The target was a bacterial protein containing a DUF5615 domain. Its binding site combined a helical face with neighbouring strands and loops, and offered mostly nonpolar side chains bordered by basic ones.

Target sequence: MTIKFQADNDLNQIIISAVKRRDAAMDFQTAYASGLHGLSDPEVLAIAARDGCILVTHDLKTMPVHFARFLAEQTSSGVILVPQRLSIGEIVDGLSLIWRASSAEKWQNRIAPLPL

The starting design was a 67-residue minibinder: QDEFDSEEYSLFLNLLIDFYKKVVKMSKKKKKRAFKKFKRFTRKNFSKSIRRFAKSQFRLMRKELFQ

This is the structural model for those sequences.
């Protein structure tokens, strides 16, 4: 299965543009296009899971426990945590590597931080 | 978080997830015992940076598990 990404509300859109410029076939949904504004972490997780997307988020503090709770009753296509300290280049490199070097199945029900 | 070894952080995150899934349907008494064991395991096996992060996660998780 081809990997798809879902950007959380606070992910810089420059990252999405840069990733797509590097790999034009990459499917990366914006928070705006997916209607994520104002939604809670559980709601965001549900939308990403519905769409078969790996959620990409800066929410290192609360997402892990919300993800754990979500997985108790539902499946997820995965979560990538992005520390605020990472440069745009580091983030783009990490996401591009995930897309090129792994499959959607590897990320099912998994959570991991960048950098890889 | 900025000081975390990425592999150690990833390992802890997945252990936290697996722990939650294992205990969520246990009785309150069993949850308390399992939670105490997991906290002790974390203190013995993870760096100071991860233990600090874990402390915050345990507070959130306690709220979710025990309402």
């Amino acid at each position: 299965m081809t990997i798809k990404f879902q950007a959380d509300n606070d992910l810089n859109q420059i990252i999405i543009s840069a990733v797509k410029r590097r790999d034009a076939a990459m499917d990366f949904q914006t928070a705006y296009a997916s209607g994520l504004h104002g939604l809670s972490d559980p709601e965001v997780l549900a939308i990403a899971a519905r769409d078969g997307c790996i959620l990409v988020t800066h929410d290192l503090k609360t997402m892990p426990v919300h993800f754990a709770r979500f997985l108790a009753e539902q499946t997820s296509s995965g979560v990538i945590l992005v520390p605020q300290r990472l440069s745009i280049g580091e983030i783009v490199d990490g996401l591009s590597l995930i897309w090129r070097a792994s499959s959607a199945e590897k990320w099912q029900n998994r959570i991991a931080p960048l950098p890889l | 978080q900025d000081e975390f070894d990425s592999e150690e952080y990833s390992l802890f995150l997945n252990l936290l997830i697996d722990f939650y899934k294992k205990v969520v349907k246990m009785s309150k008494k069993k949850k308390k015992r399992a939670f105490k064991k997991f906290k002790r395991f974390t203190r013995k096996n993870f760096s100071k940076s991860i233990r600090r992060f874990a402390k915050s996660q345990f507070r959130l998780m306690r709220k979710e598990l025990f309402q």

Its first helix lay across target Pro64, Ala68, Ile111 and Pro113, while its third helix met target Thr62, Val65 and Arg69. Every mutation was made in the binder and judged against the working design, the best obtained up to that point. All structures and effects on binding were computed by modelling the complex, and none was measured.

## Design 1

What Leu16→Lys and Glu64→Gln did to predicted binding was weaken it greatly. Leu16 had grazed target Pro64, and Glu64 had formed a salt bridge with target Arg69. The mutant could not be placed reliably on the target, so neither mutation could be singled out.

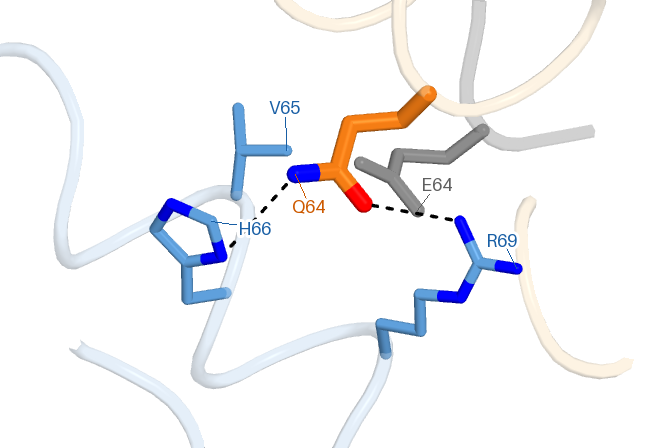
Glu64→Gln beside target Val65, His66 and Arg69, with the old side chain in gray, the new one in orange and target residues in blue. Throughout, dashed lines are the polar contacts of just the one model drawn; only those that persist from model to model count as bonds in the text.

## Design 2

According to the structural model, Asp2→Trp with Leu60→Asp sharply decreased binding. Asp2 had rested against target Arg85, and Leu60 against target Thr62 and Val65. No dependable arrangement emerged, although a short, charged aspartate would plausibly cover that valine poorly.

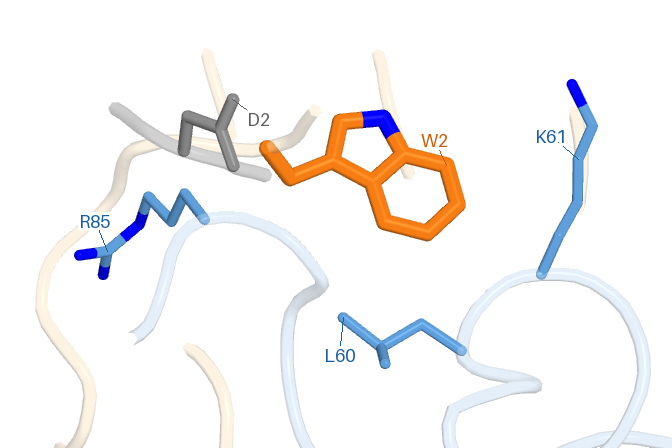
Asp2→Trp near target Leu60, Lys61 and Arg85.

## Design 3

Tyr9→Pro, Leu13→Met, Tyr20→Phe and Phe53→Met were together expected to leave affinity about intact. Pro9 kept target Pro113 but lost target Leu60, and Met53 made no lasting contact. The flexible Met13 extended its reach to target Leu81 and Pro113, while Phe20 preserved the tyrosine's contacts. Gains and losses may have cancelled.

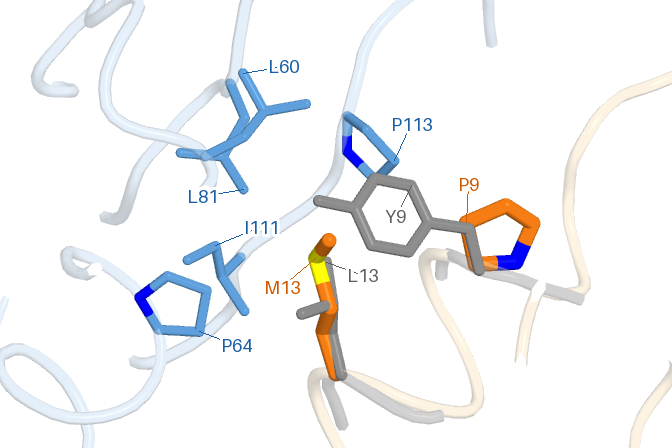
Leu13→Met and Tyr9→Pro with target Leu60, Pro64, Leu81, Ile111 and Pro113.

## Design 4

The predicted effect of Tyr9→Lys, Phe53→Glu, Gln57→Ala and Glu64→Lys was to weaken binding severely. The set replaced two aromatic rings with charges, removed Gln57's hydrogen bond to the backbone of target Lys61, and reversed the charge facing target Arg69. Any of these could have contributed, but there was no trustworthy complex to inspect.

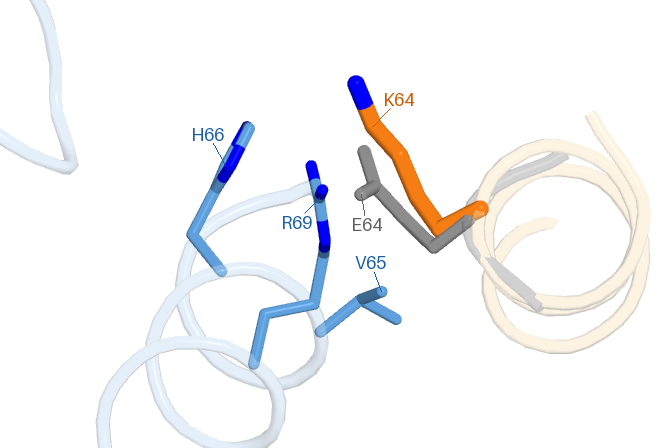
Glu64→Lys near target Val65, His66 and Arg69.

## Design 5

In the model, Asp2→Tyr with Tyr20→Val left binding essentially unaffected. Tyr2 moved from target Arg85 to Lys61, and the smaller Val20 kept target Ala68 but no longer reached Arg69. Binder Val24 picked up target Ala72, one of the new contacts that perhaps compensated.

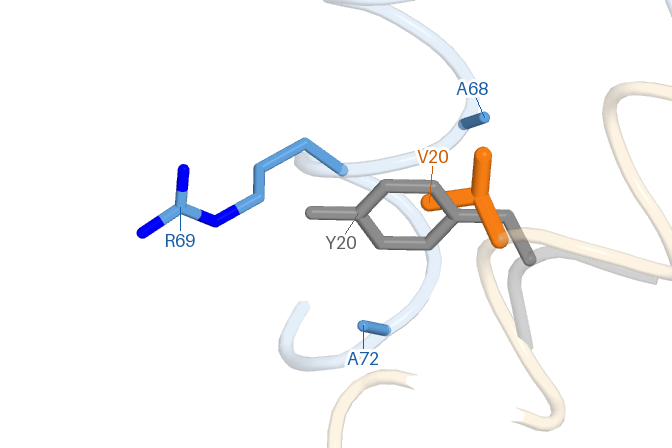
Tyr20→Val beside target Ala68, Arg69 and Ala72.

## Design 6

Gln1→Leu with Leu60→Asp was expected to lower affinity. Position 1 gave up only a marginal contact with target Arg85. Asp60 merely brushed target Lys61 and Val65, where leucine had sat firmly on Thr62 and Val65, which made it the likelier cause.

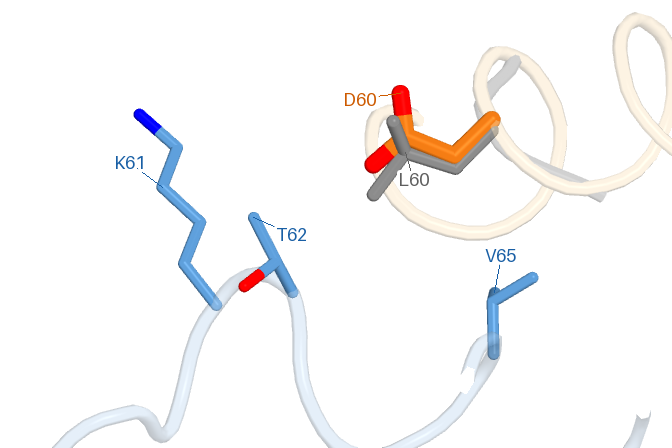
Leu60→Asp beside target Lys61, Thr62 and Val65.

## Design 7

What Asp2→Glu did to predicted binding was leave it much as it was. The longer acid added a salt bridge and a backbone hydrogen bond with target Arg85. Such bonds may be worth little on a terminal loop, where mobility and water compete with them.

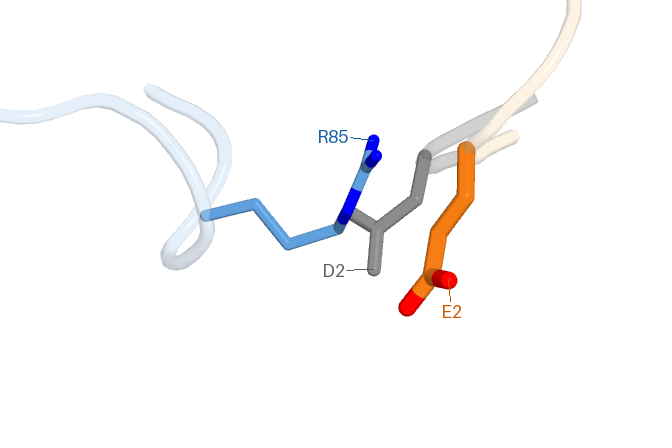
Asp2→Glu beside target Arg85.

## Design 8

According to the model, Asp2→Val made no real difference to binding. Valine all but lost contact with target Arg85. Since neither adding nor removing interactions had mattered, position 2 appeared to contribute little.

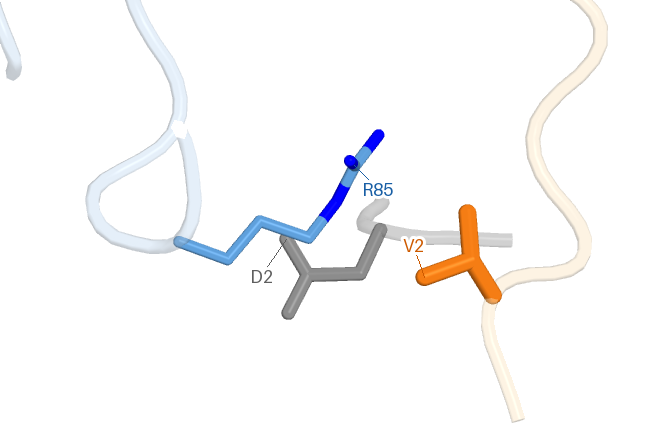
Asp2→Val near target Arg85, with the old binder laid onto the new pose.

## Design 9

Glu64→Trp was expected to reduce affinity. The indole lay against target Val65, His66 and Arg69, widening the contact but giving up the salt bridge. Either the lost charge or the added bulk could have accounted for the result.

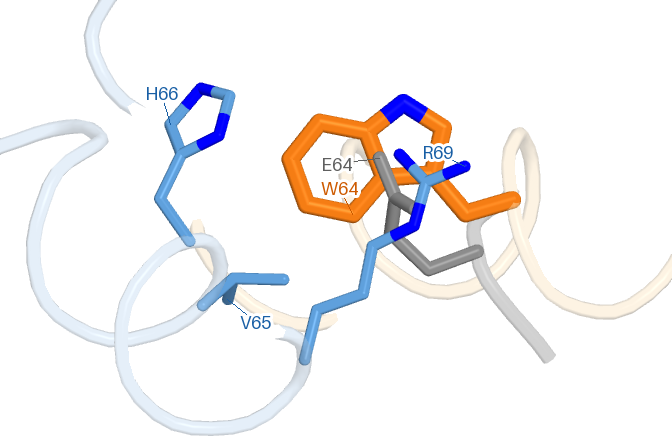
Glu64→Trp against target Val65, His66 and Arg69.

## Design 10

The predicted effect of Phe53→Tyr was to strengthen binding greatly. Phenylalanine had only skimmed target Leu60 and Pro64, whereas tyrosine settled against Leu60 and hydrogen-bonded to its backbone. The added hydroxyl probably anchored the ring by satisfying a main-chain polar group. Binder Leu13 also gained target Leu81 and Pro113. This became the working design.

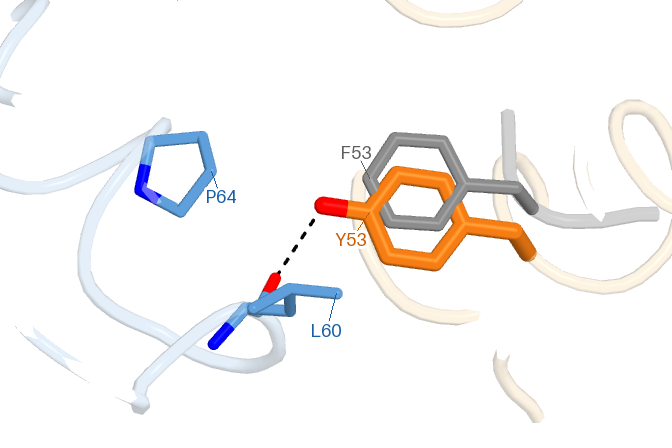
Phe53→Tyr beside target Leu60 and Pro64.

## Design 11

In the structural model, Leu60→Gly decreased binding. Without a side chain, the position lost target Thr62 and scarcely reached Val65. Glycine also tends to destabilise helices, and new contacts from binder Tyr20 and Gln57 evidently did not make up the loss.

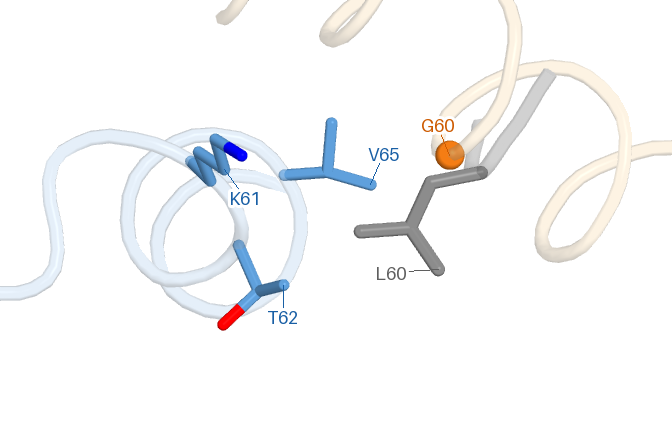
Leu60→Gly near target Lys61, Thr62 and Val65.

## Design 12

Tyr9→Leu with Leu16→Gln was expected to raise affinity. Leu9 kept target Pro113 but released target Leu60, and Gln16 stayed at the fringe of target Pro64 and Val65. Binder Leu13 traded target Leu81 and Pro113 for Ile111, while binder Ile17 and Tyr20 gained target Leu71 and Ala72, respectively. The first helix may therefore have seated better, though neither mutation could be credited alone. Both entered the working design.

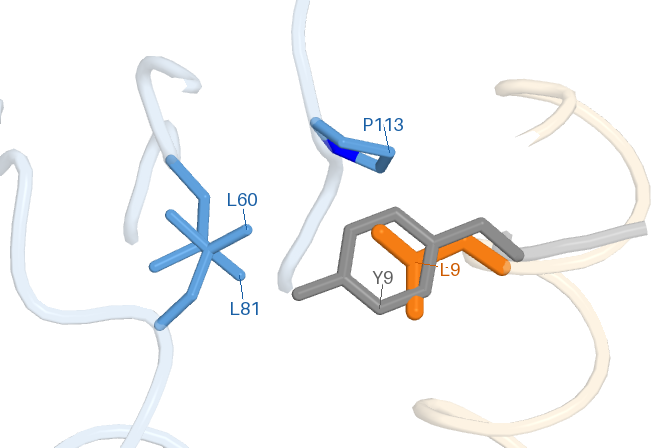
Tyr9→Leu with target Leu60, Leu81 and Pro113.

## Design 13

What Glu3→Arg, Ser6→Lys, Val24→Ala and Leu60→Phe did to predicted binding was weaken it greatly. Arg3 put a positive charge beside target Arg85, and Lys6 shifted its backbone hydrogen bonding from target Leu114 and Pro115 to Leu116. Ala24 lost a faint contact with target Ala72, while Phe60 added target Lys61. Repulsion and the displaced hydrogen bonds were plausible, unseparated causes.

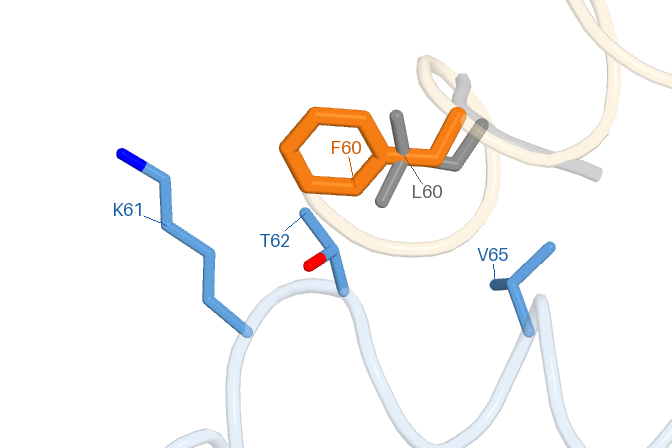
Leu60→Phe against target Lys61, Thr62 and Val65.

## Design 14

According to the model, Ser10→Glu, Arg51→Gln, Leu60→Glu and Met61→Leu together increased binding. Glu10 kept target Pro113, added Ala112 and formed a salt bridge with Arg110, the most evident gain, though not an isolated one. Position 51 stayed off the interface, and Leu61 retained target Val65. Glu60 preserved the contacts with target Thr62 and Val65, suggesting that aspartate had been too short there rather than too acidic. All four mutations were carried forward.

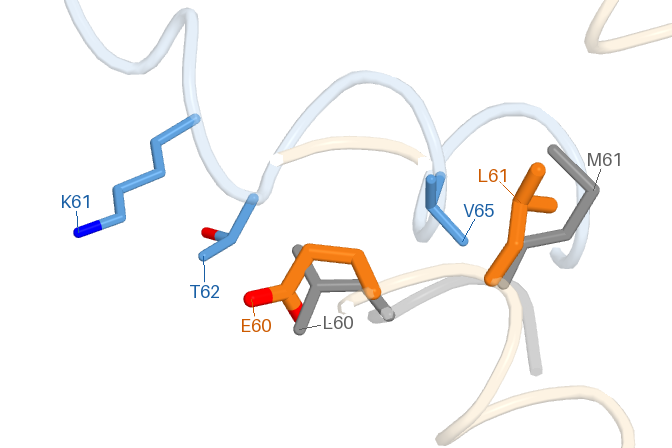
Leu60→Glu and Met61→Leu beside target Lys61, Thr62 and Val65.

## Design 15

Ile17→Leu with Gln57→Ser was expected to lower affinity. Leu17 still met target Phe67, Ala68 and Leu71, but the short Ser57 lost glutamine's hydrogen bonds to the backbone of target Leu60 and Lys61. Binder Tyr20 and Lys21 also slipped off target Ala72, so either mutation may have contributed.

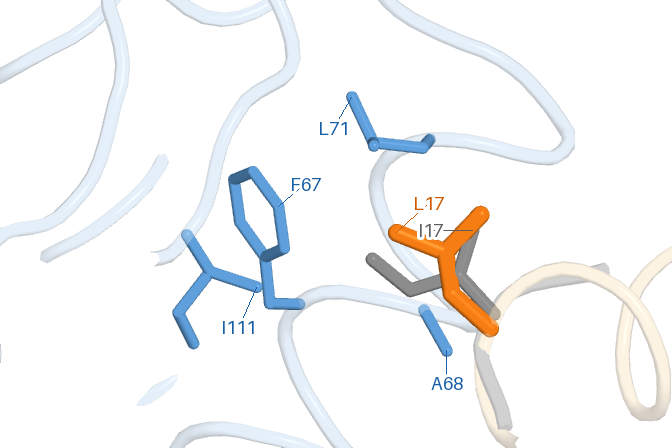
Ile17→Leu with target Phe67, Ala68, Leu71 and Ile111.

## Design 16

The predicted effect of Ile17→Phe was to weaken binding. The ring kept target Ala68 and Leu71 but lost Phe67. Binder Tyr20 and Lys21 both left target Ala72, and Lys21 also left target Leu71, as though the larger side chain had propped the helix away.

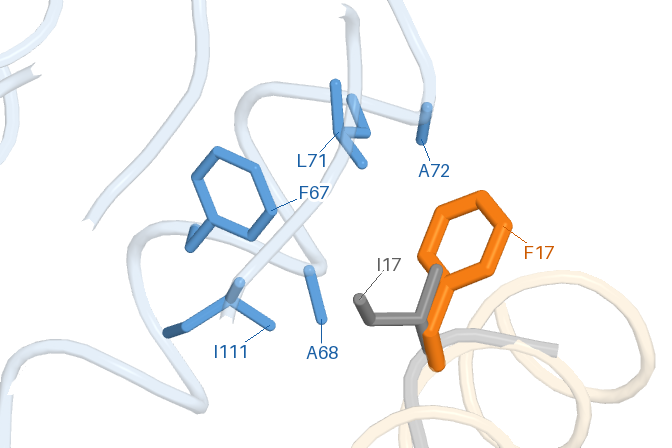
Ile17→Phe with target Phe67, Ala68, Leu71, Ala72 and Ile111.

## Design 17

In the model, Glu3→Thr, Glu10→Arg, Tyr53→Trp and Leu61→His sharply decreased binding. Arg10 forfeited the salt bridge with target Arg110, and Trp53 still touched target Leu60 but no longer bonded to its backbone. Thr3 lost a slight contact with target Arg85, while His61 gained a hydrogen bond to the backbone of target Lys61. The losses at positions 10 and 53 seemed the likeliest explanation.

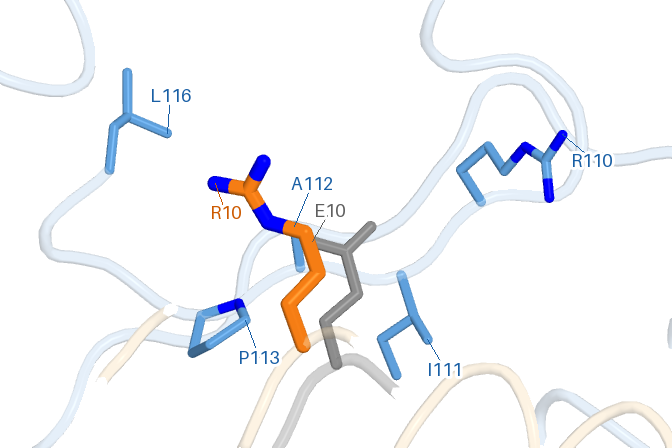
Glu10→Arg near target Arg110, Ile111, Ala112, Pro113 and Leu116.

## Design 18

Lys25→Arg with Glu64→Ala was expected to leave affinity roughly intact. Arg25 formed a new salt bridge with target Glu73, while Ala64 lost target Val65 and touched Arg69 without pairing with its charge. Either one bridge replaced the other, or position 64 could do without its charge and tryptophan had suffered from its bulk.

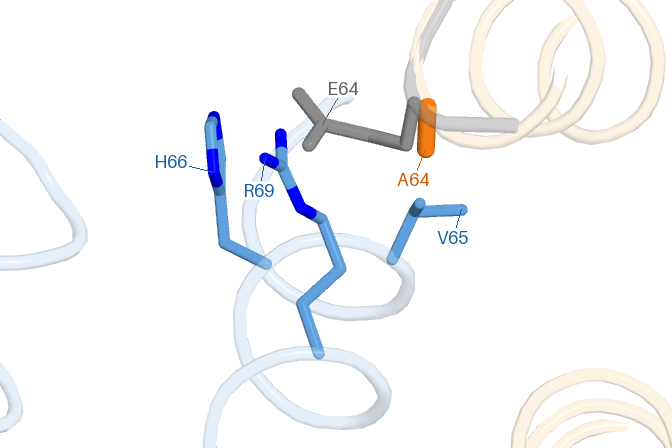
Glu64→Ala beside target Val65, His66 and Arg69.

## The final design and its interface

Design 14 was the best overall, with a confidently modelled interface and predicted binding far stronger than that of the start. It carried Tyr9→Leu, Ser10→Glu, Leu16→Gln, Arg51→Gln, Phe53→Tyr, Leu60→Glu and Met61→Leu.

Final sequence: QDEFDSEELELFLNLQIDFYKKVVKMSKKKKKRAFKKFKRFTRKNFSKSIQRYAKSQFRELRKELFQ

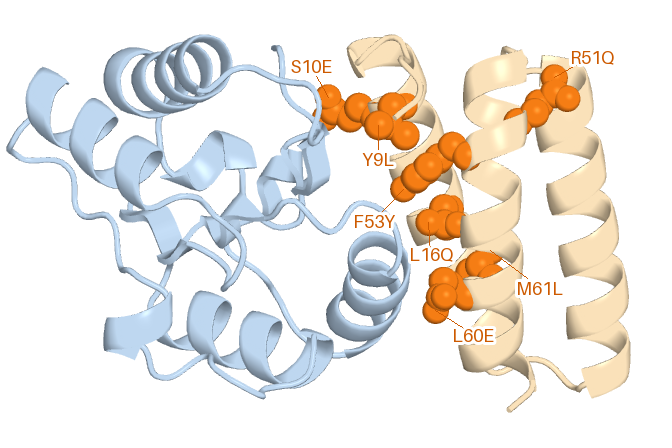
The final complex, with the target in pale blue, the binder in pale orange and side chains that differ from the start as orange spheres.

On the binder's first helix, the predictions favored aliphatic residues at positions 9, 13 and 17, covering target Pro113, Pro64, Ile111 and the patch around Phe67. Isoleucine suited position 17 better than phenylalanine. With less direct evidence, they favored Glu10 facing target Arg110 and Ser6 bonding to the backbone of target Pro115.

On the third helix, the clearest preference was for Tyr53, which both covered target Leu60 and bonded to its backbone, with Gln57 bonding alongside. Position 60 appeared to need the reach of leucine or glutamate to meet target Thr62 and Val65, and position 61 a nonpolar side chain on that valine. Position 2 was permissive.

The predictions disfavored glycine or aspartate at position 60 and large aromatic rings at positions 17 and 64. Although it was tested only in combination, positive charge facing target Arg69, Arg85 or Arg110 also appeared best avoided.